# Fitting a nanobody to DpnI

A leucine ends the target chain shown here, offering a binder both a greasy side chain and polar backbone atoms. The target is DpnI, a type II restriction endonuclease from Streptococcus. All structures are computed, and every verdict on binding comes from a prediction about the interface rather than a measurement.

Target: MKNGQVRDPEKVTKEFKQSLFLRKNSLSVRGWTIEILNCIDKIEGSEFTFEDMYRFESDLKNIFVKNNHIQEKIRQQLQILRDKEIIEFKGRGKYRKL

Starting nanobody: QVQLVESGGGLVQAGGTLKLSCAASGSLYNIIFVAWYRQAPGKQRELVASIIGQNSRNYADSVKGRFTISKDNAENTLYLRMNSLKPEDTAVYYCKAIELVGDKFYSYWGQGTQVTVSS

Folding the sequences together gives this model.
Amino acid sequence: MKNGQVRDPEKVTKEFKQSLFLRKNSLSVRGWTIEILNCIDKIEGSEFTFEDMYRFESDLKNIFVKNNHIQEKIRQQLQILRDKEIIEFKGRGKYRKL
Amino acid sequence: QVQLVESGGGLVQAGGTLKLSCAASGSLYNIIFVAWYRQAPGKQRELVASIIGQNSRNYADSVKGRFTISKDNAENTLYLRMNSLKPEDTAVYYCKAIELVGDKFYSYWGQGTQVTVSS
């Protein structure tokens, strides 16, 4: 039985670094999902369009400088967010935040 | 394994207020979505309120203006403050969190807490 052991200091530090809604440390890779969520966070209201997302194209290109398929990547990421029930597709390039 | 634990449910008279809490029991990284859902007997589970990313909050039409979702980063806790409660708010309330680790998504659900609003 290990319940009386002093907690591992590395595990305790990891748990203190765990926070709802905090993106952890400078080692958190700026991946496509995070950057798409950052874009969505800048759009007011619960509904948005693909055109709203495409307004961030140059910002996304500045982050992902080697990607020449920004529009396709935005669509792919929105499909992933839909599949995870974070957003809903309303049809014809319209989306709703869940 | 990580668990979400809801608390703060109970019996309250119509017009009353409750505050639900949801805390993680374990280590979570990069939480990208948190939400409260509810399910009344004989009905489908429905989204009540959510936070996407840091600031994108959304509410079901039936609770707008009465319910407020919030988070406390220092305590790793999600809250739902429910004001002006109605009998139709009676349900089991569940919290959900989605963690992003690398490019992988992990969903976590709480066990639920009962909210009962008497007329």

Numbering runs sequentially along each chain, without an antibody scheme. Residues belong to the nanobody unless marked as the target's, and CDR1 to CDR3 are its binding loops.

## Candidate 1

Q: What does Asn30→Asp + Ser50→Thr + Ile52→Ser + Asn58→Leu do to the starting design?

A: It is predicted to impair binding greatly, and no reliable pose emerges. In the original CDR2, Ser50 and Asn58 hydrogen-bond to the backbone of target Leu98 and Lys97 respectively, while Ile52 rests against target Ile86 and Lys97. Disturbing all three may loosen this loop's hold.

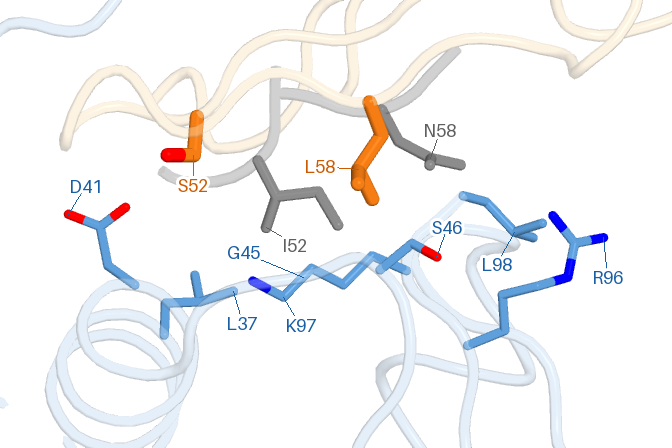
Ile52→Ser + Asn58→Leu on the earlier pose near target Lys97 and Leu98, with old side chains gray, new ones orange and target residues blue. Throughout, dashed lines are the polar contacts of just the one model drawn; the text counts only contacts that most of the models share.

## Candidate 2

Q: How does Ser56→Thr + Asn58→Val + Val101→Ile compare with the start?

A: This set is predicted to improve binding and becomes the running best. Thr56 keeps its hydrogen bonds to target Asp41 but loses that to target Lys97. Val58 trades a backbone bond for packing against target Lys97 and Leu98, whose hydrocarbon portions plausibly suit valine. Position 101 stays free.

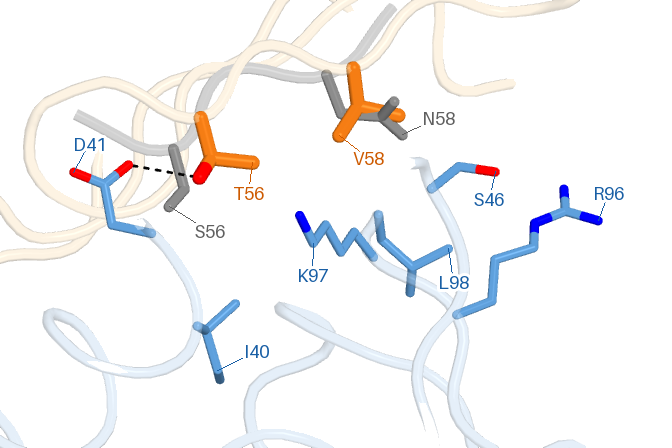
Ser56→Thr + Asn58→Val beside target Asp41, Lys97 and Leu98.

## Candidate 3

Q: What follows from Ser27→Arg + Tyr29→Arg + Ser50→Gly + Phe105→Pro?

A: Predicted binding is severely impaired, with no dependable pose. Glycine removes the Ser50 hydroxyl, and proline replaces a CDR3 ring that lay against target Thr33, Ile80 and Lys84. Either could also alter the backbone's shape.

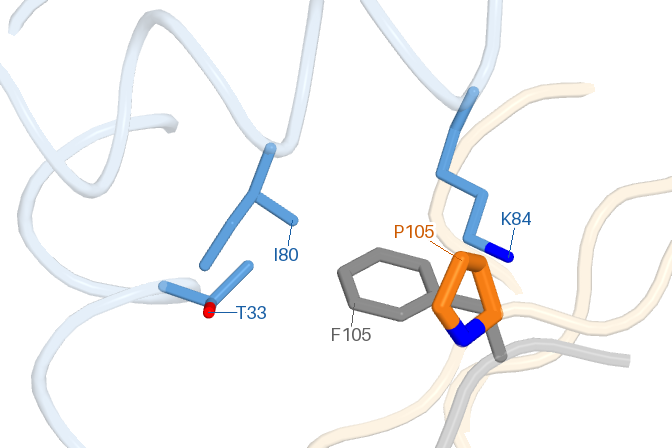
Phe105→Pro on the earlier pose, near target Thr33, Ile80 and Lys84.

## Candidate 4

Q: How does Ser27→Gln + Ser50→Val + Ile101→Trp fare?

A: It is predicted to impair binding sharply, leaving the pose uncertain. Only Ser50 had a steady contact, so suspicion falls on valine, whose side chain cannot hydrogen-bond to target Leu98. Tryptophan's bulk may also interfere.

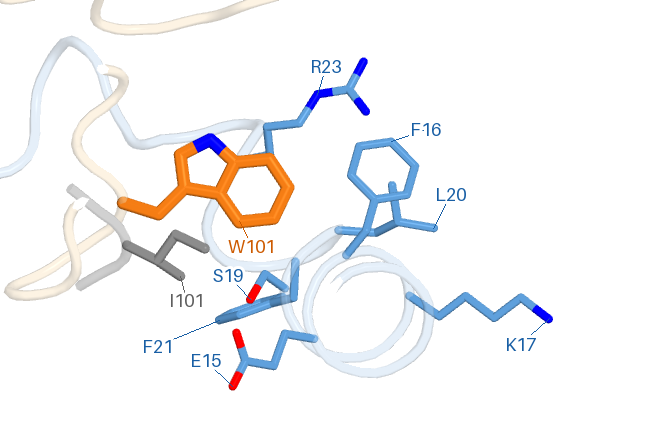
Ile101→Trp near target Leu20, Phe21 and Arg23.

## Candidate 5

Q: What is the effect of Asn30→Met + Ser50→Asp + Gly102→Ser?

A: A large impairment is predicted, and the nanobody cannot be placed reliably. Asn30 only grazed target Ile34, and Gly102 had no partner. Charged aspartate cannot donate serine's hydrogen bond to target Leu98, a plausible cause.

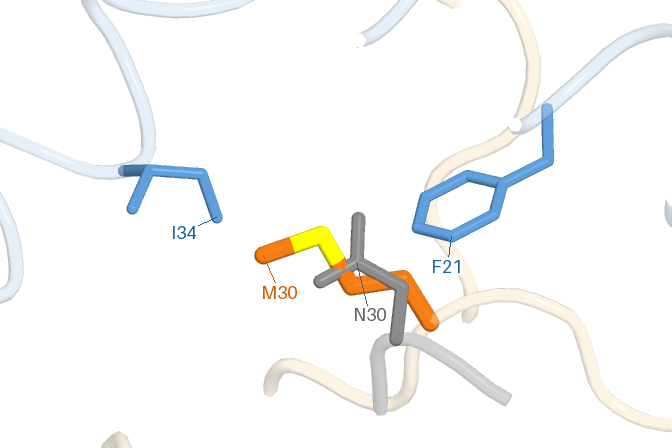
Asn30→Met on the earlier pose, near target Phe21 and Ile34.

## Candidate 6

Q: What happens with Gly53→Leu + Asn55→His + Ser107→Thr?

A: The trio is predicted to improve binding and is carried forward. Where glycine made no steady contact, Leu53 in CDR2 covers target Leu37, Asn38 and Asp41, probably burying more of that helix. His55 keeps a backbone bond to target Asp41 and adds packing there, while Thr56 regains its bond to target Lys97. Position 107 remains unengaged.

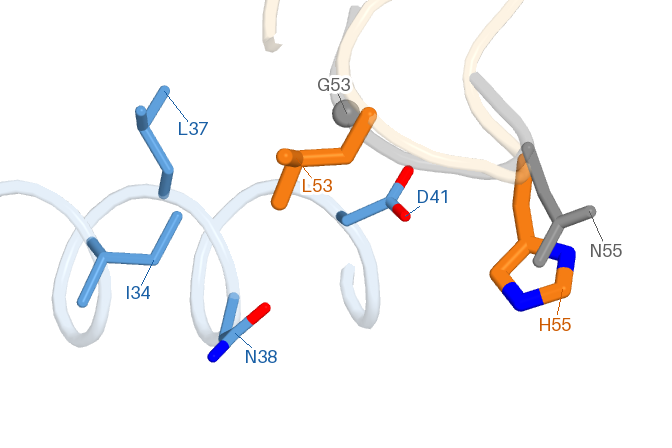
Gly53→Leu + Asn55→His beside target Leu37, Asn38 and Asp41, with the old binder laid onto the new pose.

## Candidate 7

Q: Where does Ile32→Thr + Lys96→Thr + Leu100→Val leave the design?

A: Modelled binding is greatly impaired. Position 32 still meets target Leu37, position 100 still meets target Thr33 and Ile34, and position 96 loses only a faint touch on target Lys84 and Glu85. These contacts explain little, though smaller side chains may fit less snugly.

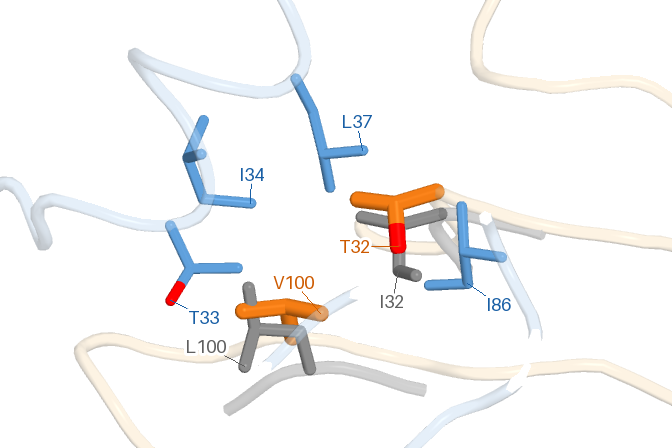
Leu100→Val + Ile32→Thr beside target Thr33, Ile34 and Leu37.

## Candidate 8

Q: How does Leu28→Phe + Thr56→Asp + Phe105→Trp compare with the running best?

A: It is predicted to impair binding. Asp56 forms a salt bridge with target Lys97 but sits close to the negative target Asp41. Repulsion may explain why Leu53, Gln54 and His55 all lose contacts with that aspartate. Trp105 keeps phenylalanine's partners and adds target Ile86.

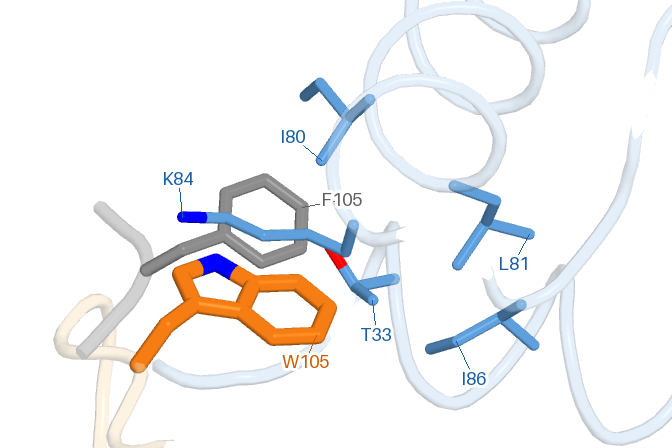
Phe105→Trp among target Thr33, Ile80, Lys84 and Ile86.

## Candidate 9

Q: What comes of Tyr29→Asp + Phe33→Gln + Leu100→Ile + Phe105→Tyr?

A: Together they are predicted to impair binding heavily. In CDR1, Phe33 pressed against target Ile86 and Leu98, whereas glutamine only hydrogen-bonds to the latter's backbone. Ile52 also leaves target Ile86. Positions 100 and 105 retain their partners, so lost hydrophobic packing near position 33 seems the likelier cause.

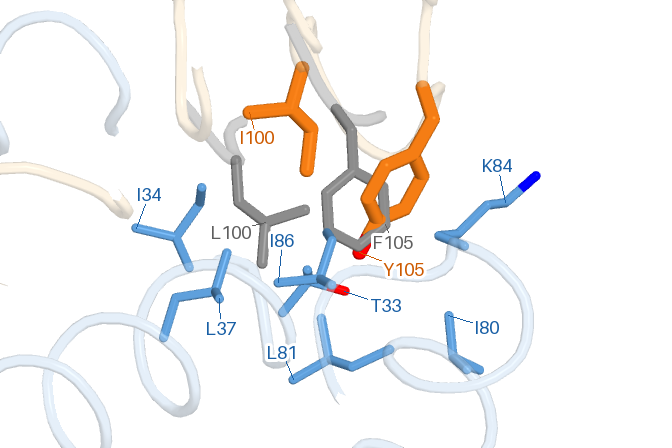
Phe105→Tyr + Leu100→Ile near target Thr33, Ile34, Ile80 and Lys84.

## Candidate 10

Q: What does Asn30→Glu + Gln54→Asn + His55→Arg + Val58→Gly do?

A: It is predicted to impair binding greatly. Arg55 gains a salt bridge with target Asp41, but positions 54 to 56 lose their backbone bonds to it, and Gly58 gives up valine's packing. The new charge pair apparently cannot make up for a displaced CDR2.

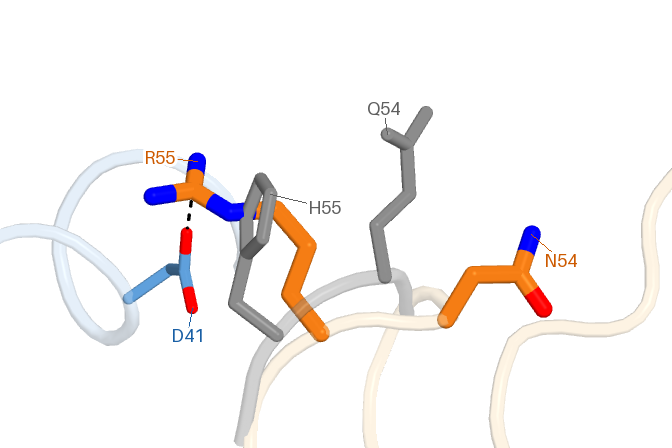
His55→Arg + Gln54→Asn at target Asp41, with the old binder laid onto the new pose.

## Candidate 11

Q: How does the design respond to Asn30→Asp + Ser50→Ala + Thr56→Val?

A: Predicted binding is badly impaired, with no trustworthy pose. Alanine and valine roughly preserve size but remove hydroxyls that bonded to target Leu98 (from Ser50) and target Asp41 and Lys97 (from Thr56). Shape alone seems insufficient at one or both positions.

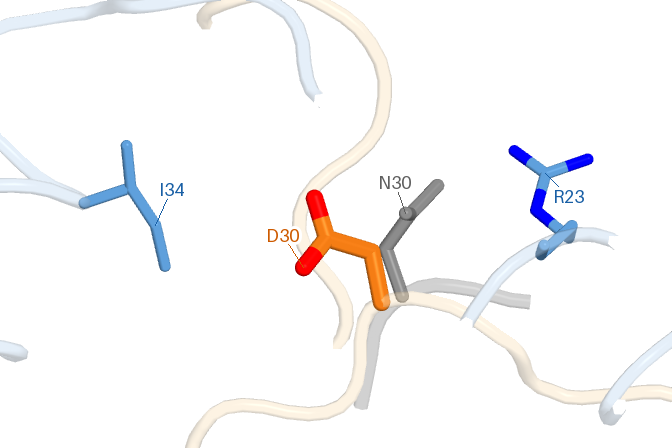
Asn30→Asp on the earlier pose, near target Arg23 and Ile34.

## Candidate 12

Q: What results from Gly26→Asp + Tyr29→Val + Ile32→Leu + Gln54→Glu?

A: The set is predicted to impair binding severely. Leu32 still meets target Leu37, but positions 54 and 55 lose their backbone bonds to target Asp41, and Thr56 its bond to target Lys97. Negative Glu54 may push the loop away from the target's aspartate.

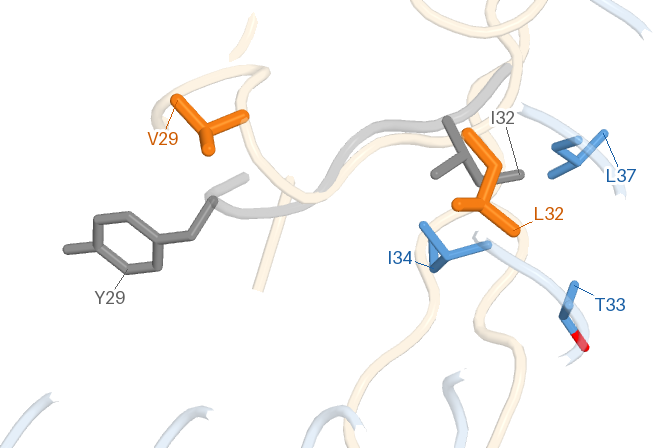
Tyr29→Val + Ile32→Leu with target Thr33, Ile34 and Leu37, the old binder laid onto the new pose.

## Candidate 13

Q: How does Ser27→Val + Leu28→Thr + Val58→Trp turn out?

A: Computed binding is greatly impaired. Trp58 keeps valine's partners, but Phe33 loses target Leu98 and Gln54 its bond to target Asp41. The large ring may wedge the interface out of position, although Ile31 now reaches target Phe21.

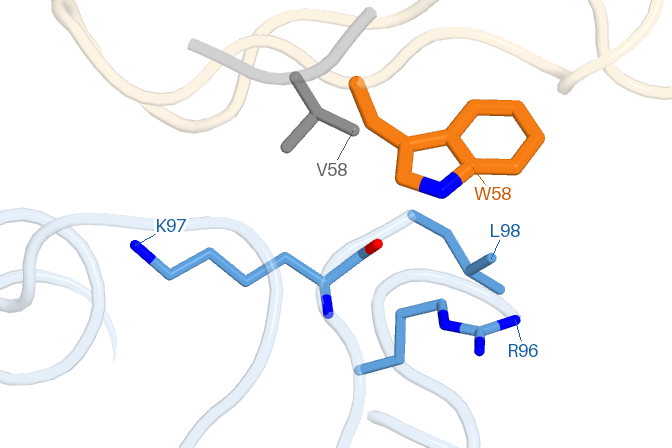
Val58→Trp beside target Arg96, Lys97 and Leu98.

## Candidate 14

Q: What about Leu28→Asn + Phe33→Asp + Lys96→Tyr?

A: These substitutions are predicted to impair binding sharply, and the pose is unresolved. Aspartate would put a charge where Phe33 met the oily target Ile86 and Leu98, which is probably costly. Tyr96 might also crowd target Lys84 and Glu85, which lysine only brushed.

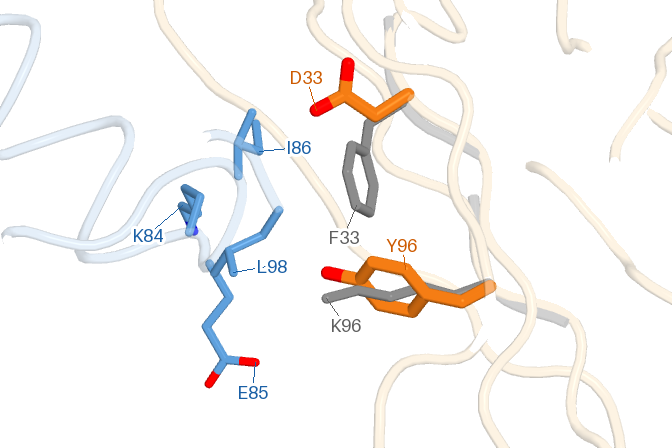
Phe33→Asp + Lys96→Tyr on the earlier pose, near target Lys84, Glu85, Ile86 and Leu98.

## Candidate 15

Q: Where does Ser27→Ala + Tyr29→Leu + Leu53→Ala + Val58→Ile stand?

A: Predicted binding is essentially unchanged, so the running best stays. Ala53 keeps target Leu37 and Asp41 but loses target Asn38, and Thr56 drops its bond to target Lys97. Meanwhile Leu29 gains target Lys24 and Leu27, and Ile58 adds target Ser46. Gains and losses may cancel.

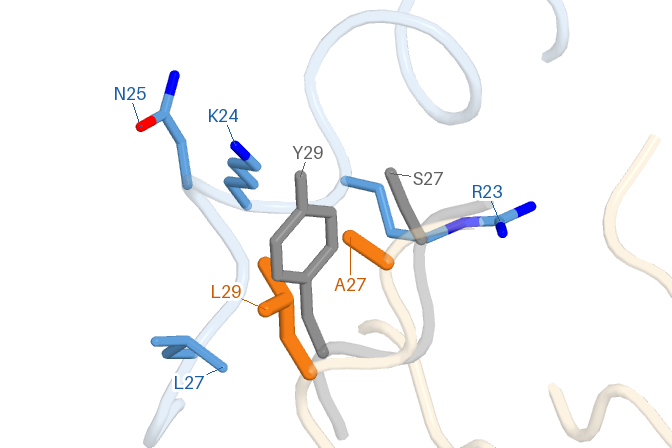
Tyr29→Leu + Ser27→Ala near target Lys24 and Leu27, with the old binder laid onto the new pose.

## Candidate 16

Q: What follows from Phe33→His + Ile52→Leu + Gly102→Asn + Phe105→Leu?

A: The combination is predicted to improve binding and becomes the running best. His33 keeps a ring against target Ile86 while hydrogen-bonding to the backbone of target Leu98. Leu105 loses target Ile80, but its backbone bonds to target Lys84, as does Lys96. Asp103 also engages target Gly31 and Trp32. These additions may outweigh lighter packing at positions 52, 58 and 100, though no substitution is isolated.

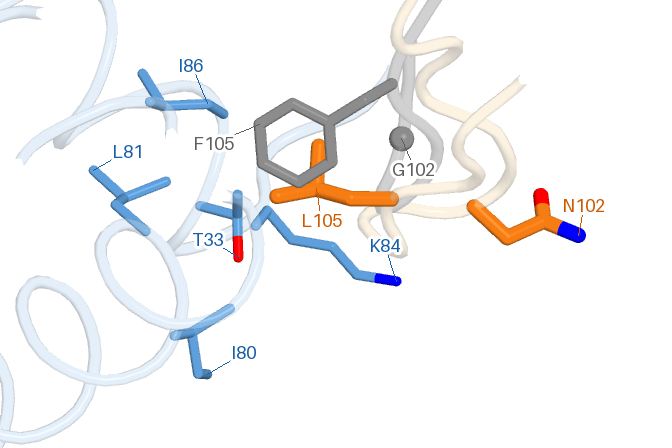
Phe105→Leu + Gly102→Asn with target Thr33, Ile80 and Lys84.

## Candidate 17

Q: How does Tyr29→Thr + Ile32→Leu + Ser50→Asp + Asp103→Ser fare?

A: It is predicted to impair binding greatly, and the nanobody adopts a different pose. Asp50 pairs with target Arg30 instead of bonding to target Leu98. Positions 29 and 32 lose their packing, and Ser103 leaves the target backbone at Trp32 to Ile34. Several anchors seem to fail together.

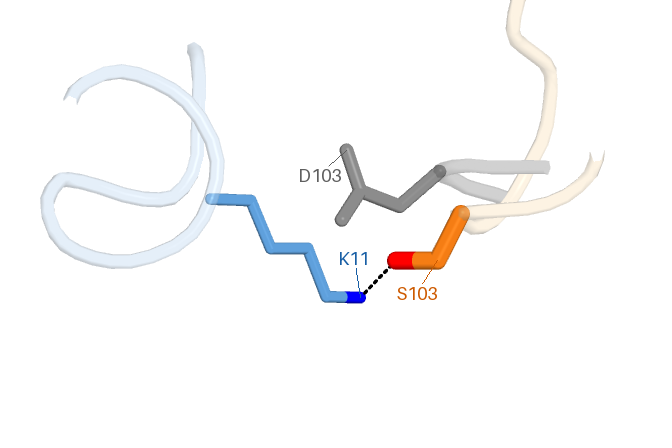
Asp103→Ser near target Lys11, with the old binder laid onto the new pose.

## Candidate 18

Q: What is the effect of Tyr29→Phe + Leu53→Met + Asp103→Gly?

A: Modelled binding holds about level, and the substitutions are not kept. Gly103 loses aspartate's hydrogen bonds, and Phe29 leaves target Lys24. New packing may compensate: Met53 adds target Ile34, Leu52 settles against target Ile86, and Leu100 regains target Thr33.

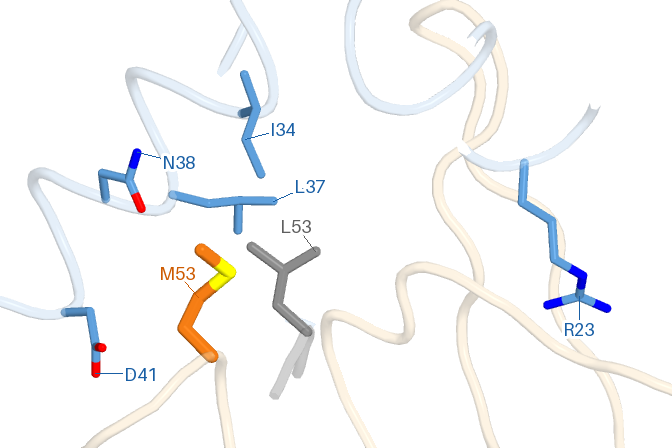
Leu53→Met beside target Ile34, Leu37, Asn38 and Asp41.

## What this target wants

The best design overall is candidate 16, which also carries the substitutions of candidates 2 and 6. Its interface is modelled with confidence, and its predicted binding is greatly improved over the start.

Final nanobody: QVQLVESGGGLVQAGGTLKLSCAASGSLYNIIHVAWYRQAPGKQRELVASILLQHTRVYADSVKGRFTISKDNAENTLYLRMNSLKPEDTAVYYCKAIELINDKLYTYWGQGTQVTVSS

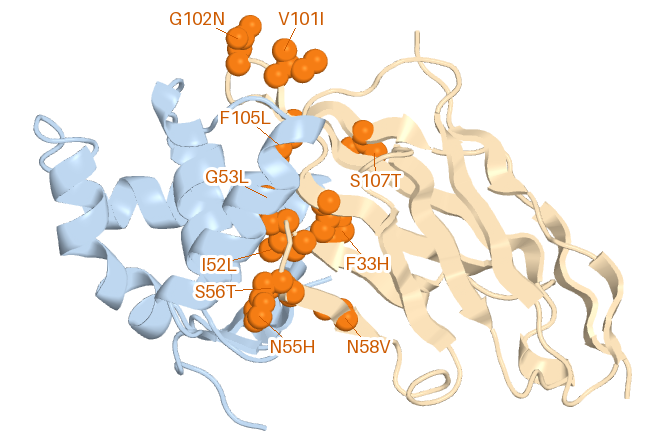
The final complex, with the target pale blue, the binder pale orange and side chains that differ from the start as orange spheres.

Because substitutions always come in groups, preferences at single positions are inferences. At the target's chain end, the predictions favor Ser50, a small, unbranched hydrogen-bond donor to target Leu98. Every candidate replacing it fares far worse, even with threonine. Nearby they favor a ring at 33 against target Ile86 and valine or isoleucine at 58, with Leu47 and Ile98 adding hydrophobic packing.

Around target Asp41, they favor a hydroxyl at 56, preserved CDR2 backbone bonds and a nonpolar side chain at 53. Ile32 and Leu100 cover the same helix, and Leu105 lies against target Thr33 and Lys84. Asp103 bonds to the target backbone but appears replaceable when packing grows elsewhere.

The predictions argue against acidic residues at 54 or 56, losing the ring at 33, glycine or tryptophan at 58, and salt bridges gained at the expense of backbone hydrogen bonds.